The target is ENY2, a transcription and mRNA export factor, here from the nematode family Strongyloididae. The binding site stretches across several of its helices and mixes hydrophobic patches with polar and charged side chains.

Target sequence: MNQLNFKTQEQIKEEYINSGEAEKIKKEVCERLEETGYNDRIRKVCLEYIQKKGINNVSLTELFEDVGKDKRSAIDQNIQNEITKKIREFVENNISQTY

The starting design is an 87-residue minibinder with four helices: MKKKKKKIFDLIKSALEALFEELIESSGGDVSKALSAYFFYISFKKRISSLFGSDPSSSKKSAKEAEDSLPDKAKEKIIKSLIKEAK

In silico complex, binder last:
Amino acid sequence: MNQLNFKTQEQIKEEYINSGEAEKIKKEVCERLEETGYNDRIRKVCLEYIQKKGINNVSLTELFEDVGKDKRSAIDQNIQNEITKKIREFVENNISQTY
Amino acid sequence: MKKKKKKIFDLIKSALEALFEELIESSGGDVSKALSAYFFYISFKKRISSLFGSDPSSSKKSAKEAEDSLPDKAKEKIIKSLIKEAK
Repeated sequence: MNQLNFKTQEQIKEEYINSGEAEKIKKEVCERLEETGYNDRIRKVCLEYIQKKGINNVSLTELFEDVGKDKRSAIDQNIQNEITKKIREFVENNISQTY
Repeated sequence: MKKKKKKIFDLIKSALEALFEELIESSGGDVSKALSAYFFYISFKKRISSLFGSDPSSSKKSAKEAEDSLPDKAKEKIIKSLIKEAK
């Protein structure tokens, strides 16, 4: 009924960045991934796959596909849930144009 | 699909893309952080698609679509650095 004007994708991006929300969420993600040792783990997994296949036999697409199937590449579900909630709430609270 | 839910999904994807760009920029050339940003983006994109009823077909296809969102320069930096370190 009162489906007025929804913000565009560009408007949401601008607000996400200009409000400082993007910076807040970025910092949280970086901290959580470093605290759990994910950065080091994913690097090691990628190196293992490259060494197994041989450096001359690896494409980036194939590397990401194979590593993506590895359990060690999984992001902690708690991190995903919390970040998803923050982004969803931001979008839902800002979807309508006030002008 | 309902118009409002599709719009929310599209906007969440835009915010996720901005977050991914921020993560890549803040990596400062650190390959581990760039890789983490990539796999975070893939996982998040899959979760968002699942929650909003846009069913991605398979993990392979979703990973390829997420990879195509990564800037070509970032891809080249990542693979080049990993190959150098694997030597």

Every structure and binding change here comes from a computer model's assessment of predicted interfaces, and none is measured. Each variant is built on the best design so far, the baseline, and substitutions always refer to the binder.

Problem: Is binding gained or reduced with L19M and E85P? In helix 1, L19 rests against target I25 and K26. In helix 4, E85 forms a salt bridge with target R43 and touches L47.

Solution: Predicted binding is sharply reduced, and the model cannot place the binder reliably. Proline removes the charge and may distort the helix, though L19M could share the blame.

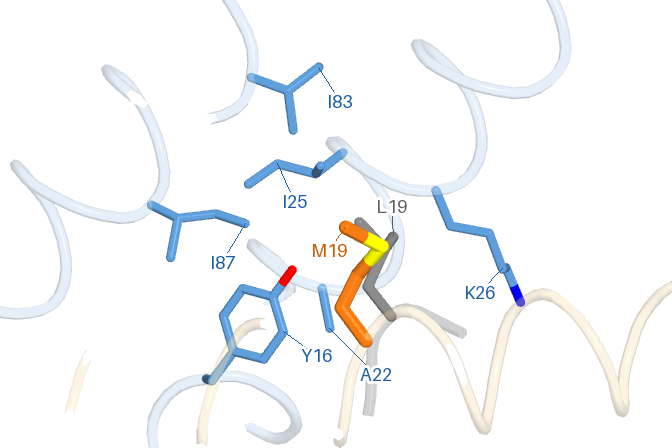
L19M, with the old side chain gray, the new one orange, and target residues including Y16, I25 and K26 blue. Here and below, any dashes link polar atoms that lie close in one sampled model; the text counts only contacts that most of the models share.

Problem: How would binding shift with Y38F and A63Y? Y38, in helix 2, leans on target F64, while A63, in helix 3, has no lasting contact.

Solution: It would probably strengthen, and both substitutions enter the baseline. F38 still meets target F64, while Y63 reaches target E65 and G68 and hydrogen-bonds to the G68 backbone. That added surface is a plausible cause, but neither change is tested alone.

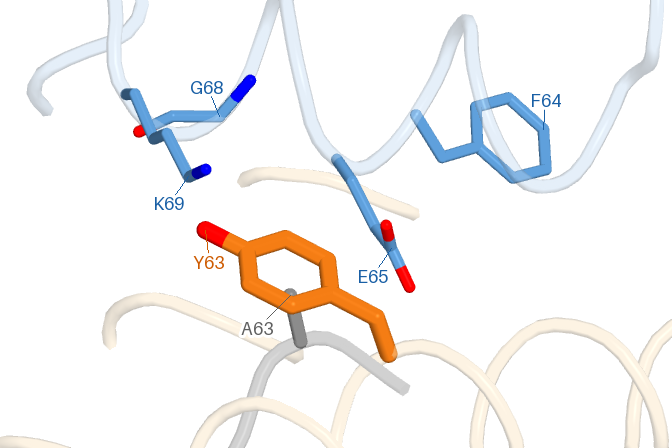
A63Y beside target F64, E65, G68 and K69.

Problem: Would L11A, L19A, F39Y and K75A be a step backward? In helix 1, L11 contacts target Q9, I12, V91 and I95, and L19 meets target I25 and K26. F39 in helix 2 nestles among target I42, F64, V67 and G68, and K75 in helix 4 touches target L60.

Solution: Yes, modelled binding worsens greatly. A11 keeps only target I12, and A19 merely grazes target Y16. Y39 adds a hydrogen bond to the target's F64 backbone, and A75 still reaches L60, so the lost leucine packing is the likeliest cost.

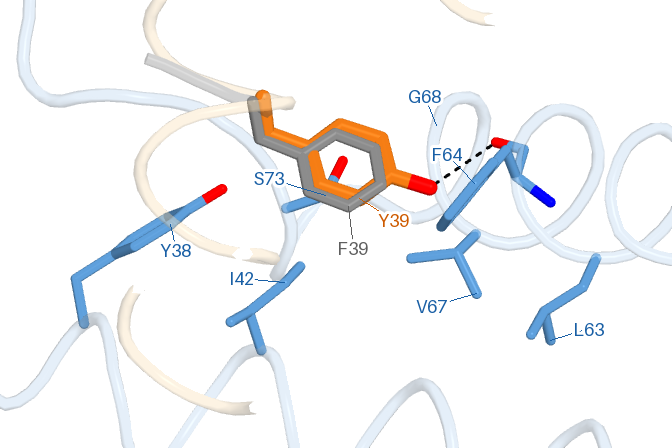
F39Y among target I42, F64, V67 and G68.

Problem: Would a variant with K7N, D10E, S36H and R47P be preferred over the baseline? In helix 1, K7 touches target F6 and I95 and bonds to the target's K7 backbone, while D10 skims target Q9. In helix 2, S36 meets target Y38 and hydrogen-bonds to N39, and R47 bonds to target N81.

Solution: No, the baseline is predicted to bind far better. No dependable complex emerges, so contacts cannot explain this, though proline within helix 2 is a natural suspect.

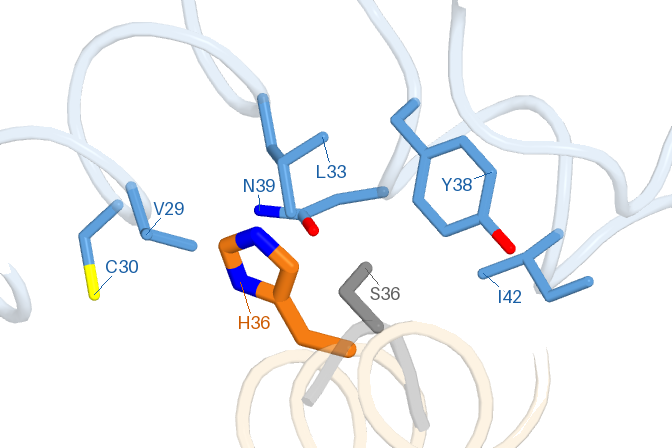
S36H near target L33, Y38 and N39.

Problem: Should we expect K4F and I8E to leave binding intact? Early in helix 1, K4 lies against target F6, and I8 against target E92.

Solution: Expect a change for the worse. Both new side chains contact target R88. E8 forms a salt bridge there but also sits near the negative E92, and that repulsion, along with leaving F6, may outweigh the gain.

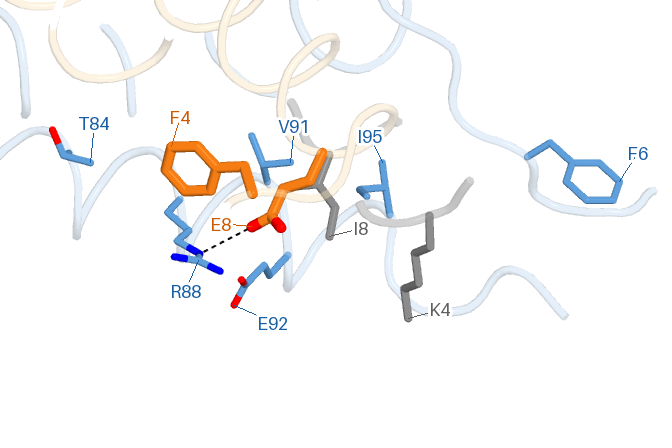
I8E and K4F with target F6, R88 and E92.

Problem: Is binding gained or reduced with A15K, S43Y, L70F and I83M? A15 in helix 1 faces target Y16, and S43 in helix 2 touches target I75 and bonds to Q80. Loop residue L70 meets target F64, and I83 in helix 4 meets target I55.

Solution: Computed binding is greatly reduced. K15 adds target K13, M83 keeps I55, and Y43 hydrogen-bonds to target S73 and the G68 backbone. However, F70 leaves target F64, and helix 1 loses contacts with target F6 and I95. The added bulk may disturb how the binder sits.

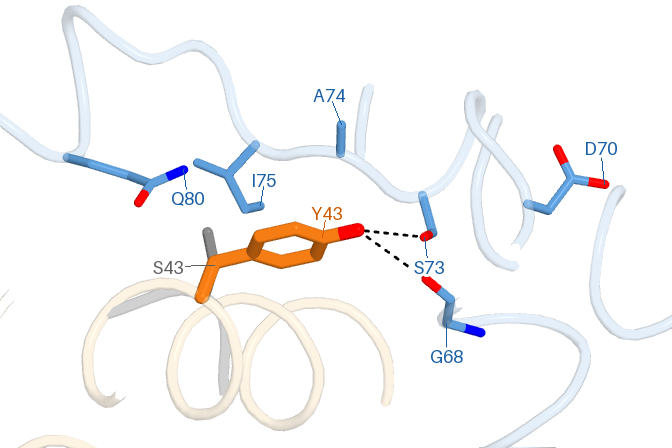
S43Y beside target G68, S73, A74 and I75.

Problem: How would binding shift with S36D and Y63N? S36 engages target Y38 and N39, while Y63 covers target E65 and G68.

Solution: It would likely weaken a great deal. D36 keeps the hydrogen bond to target N39 and touches L33, but N63 makes no stable contact. Losing the ring and placing a charge beside a leucine could both hurt.

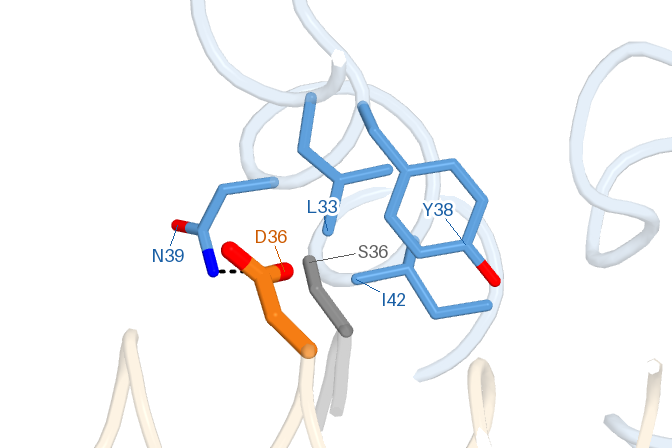
S36D with target L33, Y38, N39 and I42.

Problem: Would K33A and Y63A be a step backward? K33, in helix 2, only brushes target N39, whereas Y63 lies across target E65 and G68.

Solution: Yes, a large one in predicted binding. A33 has no steady partner, and A63 touches target F64 instead of E65 and G68. Since K33 had little contact to lose, the missing tyrosine seems the likelier cause.

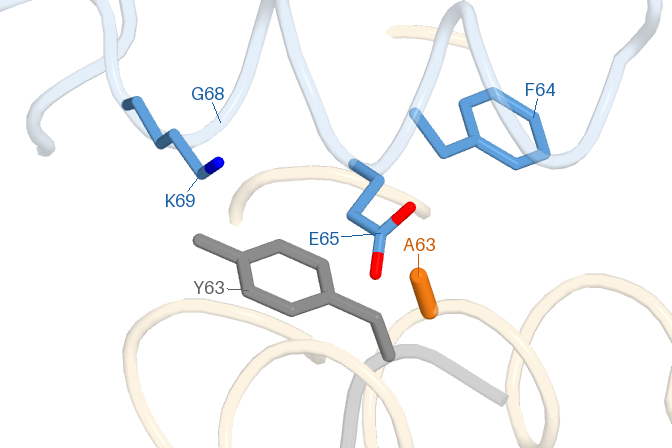
Y63A near target F64, E65 and G68.

Problem: Would the F38Y and K64E variant be preferred over the baseline? F38 sits against target F64, and the binder's K64, in helix 3, just reaches target T61.

Solution: No, the baseline binds much better in the model. Y38 retains target F64, E64 has no persistent contact, and binder K7 loses target I95. These modest changes do not readily explain so large a drop.

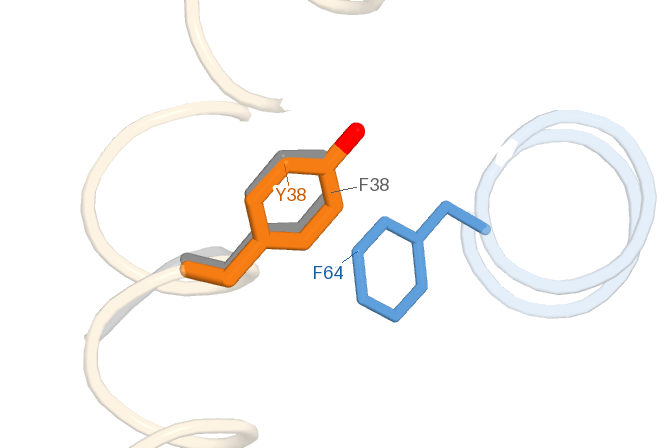
F38Y against target F64.

Problem: Should we expect S36T and F39Y to leave binding intact, or change it? S36 contacts target Y38 and N39, and F39 occupies the patch formed by target I42, F64, V67 and G68.

Solution: Predicted binding stays about the same, so the baseline stands. Both positions keep their partners, while T36 adds target L33 and Y39 bonds to the target's F64 backbone. These conservative changes apparently fit, but an extra hydrogen bond need not bring a gain.

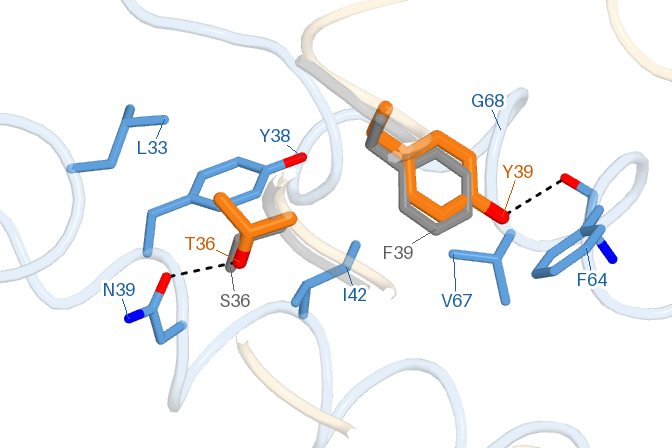
F39Y and S36T with target L33, N39, I42 and F64.

Problem: Is binding gained or reduced with L11F and I12A? L11 sits among target Q9, I12, V91 and I95, and the binder's neighboring I12 touches target R88 and V91.

Solution: Reduced, the model predicts. F11 keeps the hydrophobic partners but loses Q9, and A12 hardly reaches target I87 and V91. Contacts with target F6 and K7 also slip, suggesting that the redistributed bulk seats helix 1 less well.

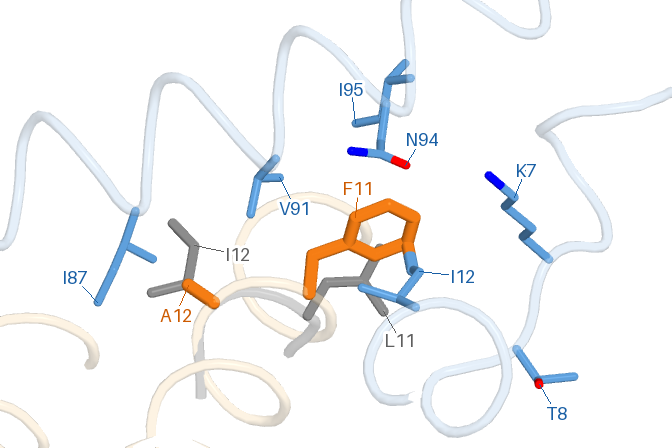
L11F and I12A near target I12, I87, V91 and I95.

Problem: How would binding shift with I12V, A15I, F40L and R47Q? Binder I12 meets target R88 and V91, and A15 meets target Y16. In helix 2, F40 contacts target V29, I75 and I83, and R47 bonds to target N81.

Solution: It would probably not shift, and the baseline stays. V12 touches target I87 and V91, I15 spans target I12, Y16 and I87, and L40 meets target L33 and I75. Q47 hydrogen-bonds to target Q80, N81 and T84. Lost packing around target K26 may offset these additions.

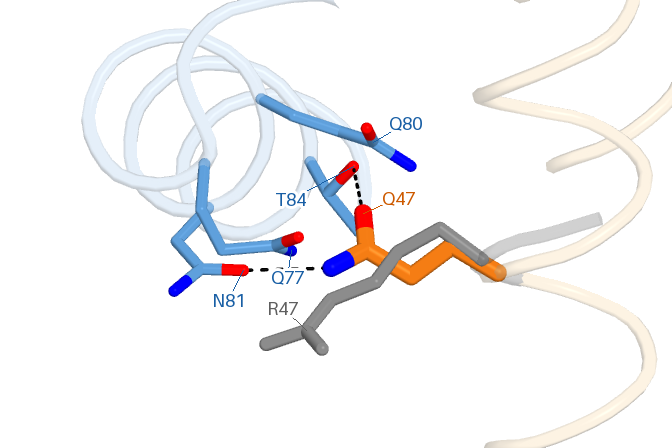
R47Q with target Q77, Q80, N81 and T84.

Problem: Would D10E, R47D, Y63A and K87R be a step backward? D10 grazes target Q9, R47 bonds to target N81, Y63 covers target E65 and G68, and the terminal K87 touches target I55.

Solution: Yes, computed binding worsens. E10 remains peripheral, D47 touches target Q80 without the N81 bond, A63 scarcely reaches target E65, and R87 loses its hold. Several losses probably contribute.

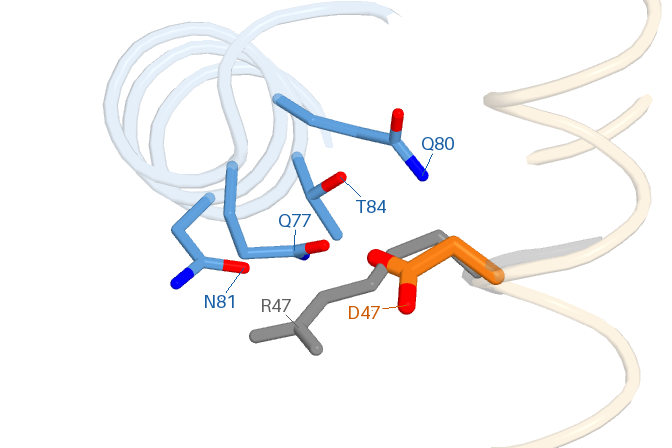
R47D beside target Q80, N81 and T84.

Problem: Would the L23H and E67K variant be preferred over the baseline? L23, in helix 1, rests on target K26 and V29. E67, in helix 3, contacts target L60, T61 and F64, with a hydrogen bond to T61.

Solution: No, the baseline is expected to bind far better. H23 trades target V29 for C30, and K67 keeps target T61 and F64 but loses L60 and the hydrogen bond. Lysine's side chain cannot accept that bond and histidine is more polar than leucine, so either change could matter.

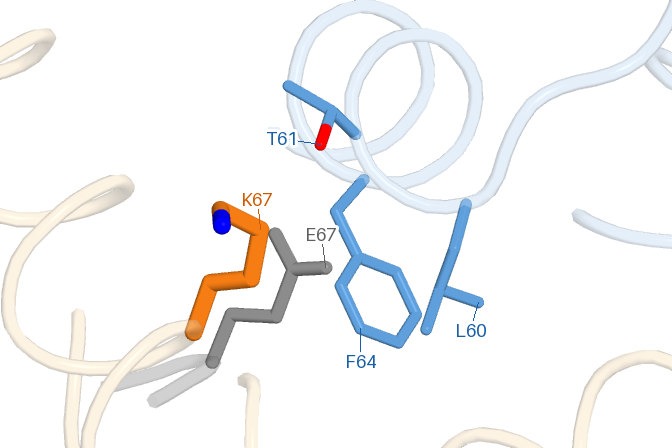
E67K near target L60, T61 and F64.

Problem: Should we expect D10Q, S36D, I48L and S81Y to leave binding intact? D10 skims target Q9, and S36 engages target Y38 and N39. I48 in helix 2 touches target T84, and S81 in helix 4 hydrogen-bonds to target R43.

Solution: Expect much weaker binding. Q10 and L48 make only glancing contact, and D36 still bonds to target N39. Y81 lies against target R43 without the hydrogen bond, and binder E85 loses its salt bridge to that arginine. Disruption there, the charge at position 36, or both may be responsible.

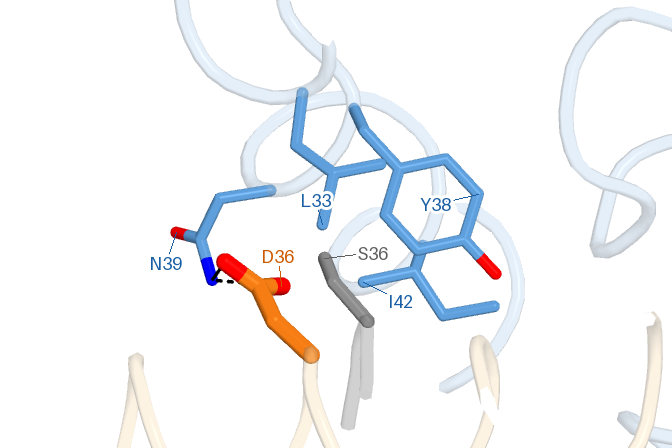
S36D among target L33, Y38, N39 and I42.

Problem: Is binding gained or reduced with F20Y, S32G, F44L and I83K? F20, in helix 1, has no regular target partner. In helix 2, S32 meets target N39 and R43, and F44 contacts target Q80, I83, T84 and I87. The binder's I83 touches target I55.

Solution: Predicted binding is gained, and all four substitutions are kept. Y20 stays off the interface, G32 makes only faint contact, and L44 retains target Q80 and I83. K83 still touches target I55 and now hydrogen-bonds to the backbone of I55 and V58, while binder L35 gains target I42 and F64. Lysine's amine suits exposed backbone carbonyls, which may help, although no substitution is isolated.

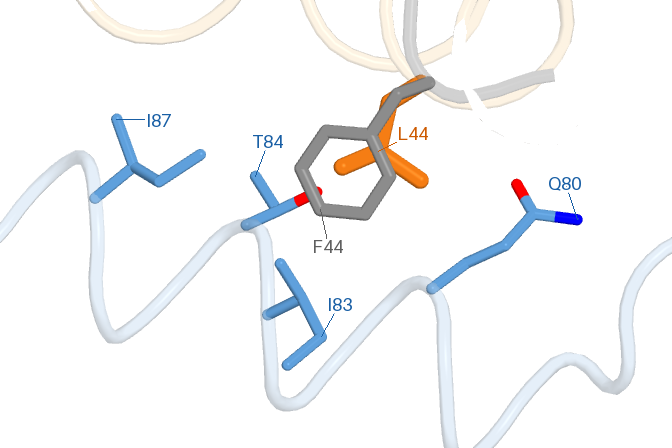
F44L with target Q80, I83, T84 and I87.

This variant is the best overall and is predicted to bind far better than the starting design. It carries F20Y, S32G, Y38F, F44L, A63Y and I83K.

Final sequence: MKKKKKKIFDLIKSALEALYEELIESSGGDVGKALSAFFFYISLKKRISSLFGSDPSSSKKSYKEAEDSLPDKAKEKIIKSLKKEAK

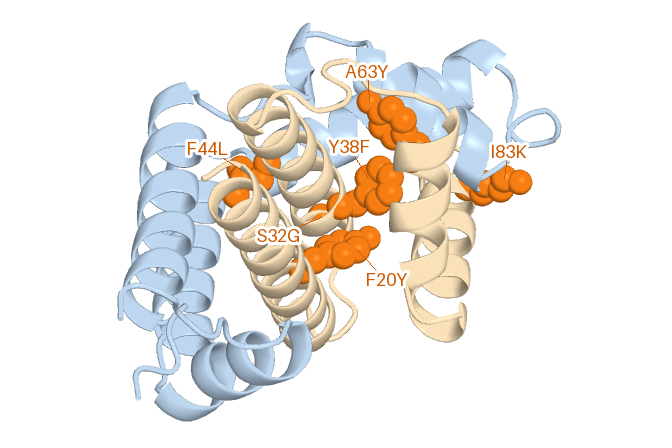
The final complex, with the target pale blue, the binder pale orange, and side chains that differ from the start as orange spheres.

Because substitutions always come in groups, the lessons for single positions are inferences. The predictions favor a binder with aliphatic side chains along helix 1: L11 against target I12, V91 and I95, a branched residue at position 12, and L19 and L23 along target I25, K26 and V29. Around target F64 and G68, they favor aromatic rings at binder positions 38, 39 and 63, supported by L70. Position 39 appears to accept phenylalanine or tyrosine, whereas every variant that removes Y63 fares worse.

The favored polar contacts are serine or threonine at 36 for target N39, arginine or glutamine at 47 for target N81, E67 for target T61, E85 for target R43, and K83 for the target backbone at I55 and V58. The predictions argue against prolines in the contacting helices, acidic residues at 8 or 36, trimming the helix 1 leucines to alanine, and adding bulk that wins a local contact at the expense of others.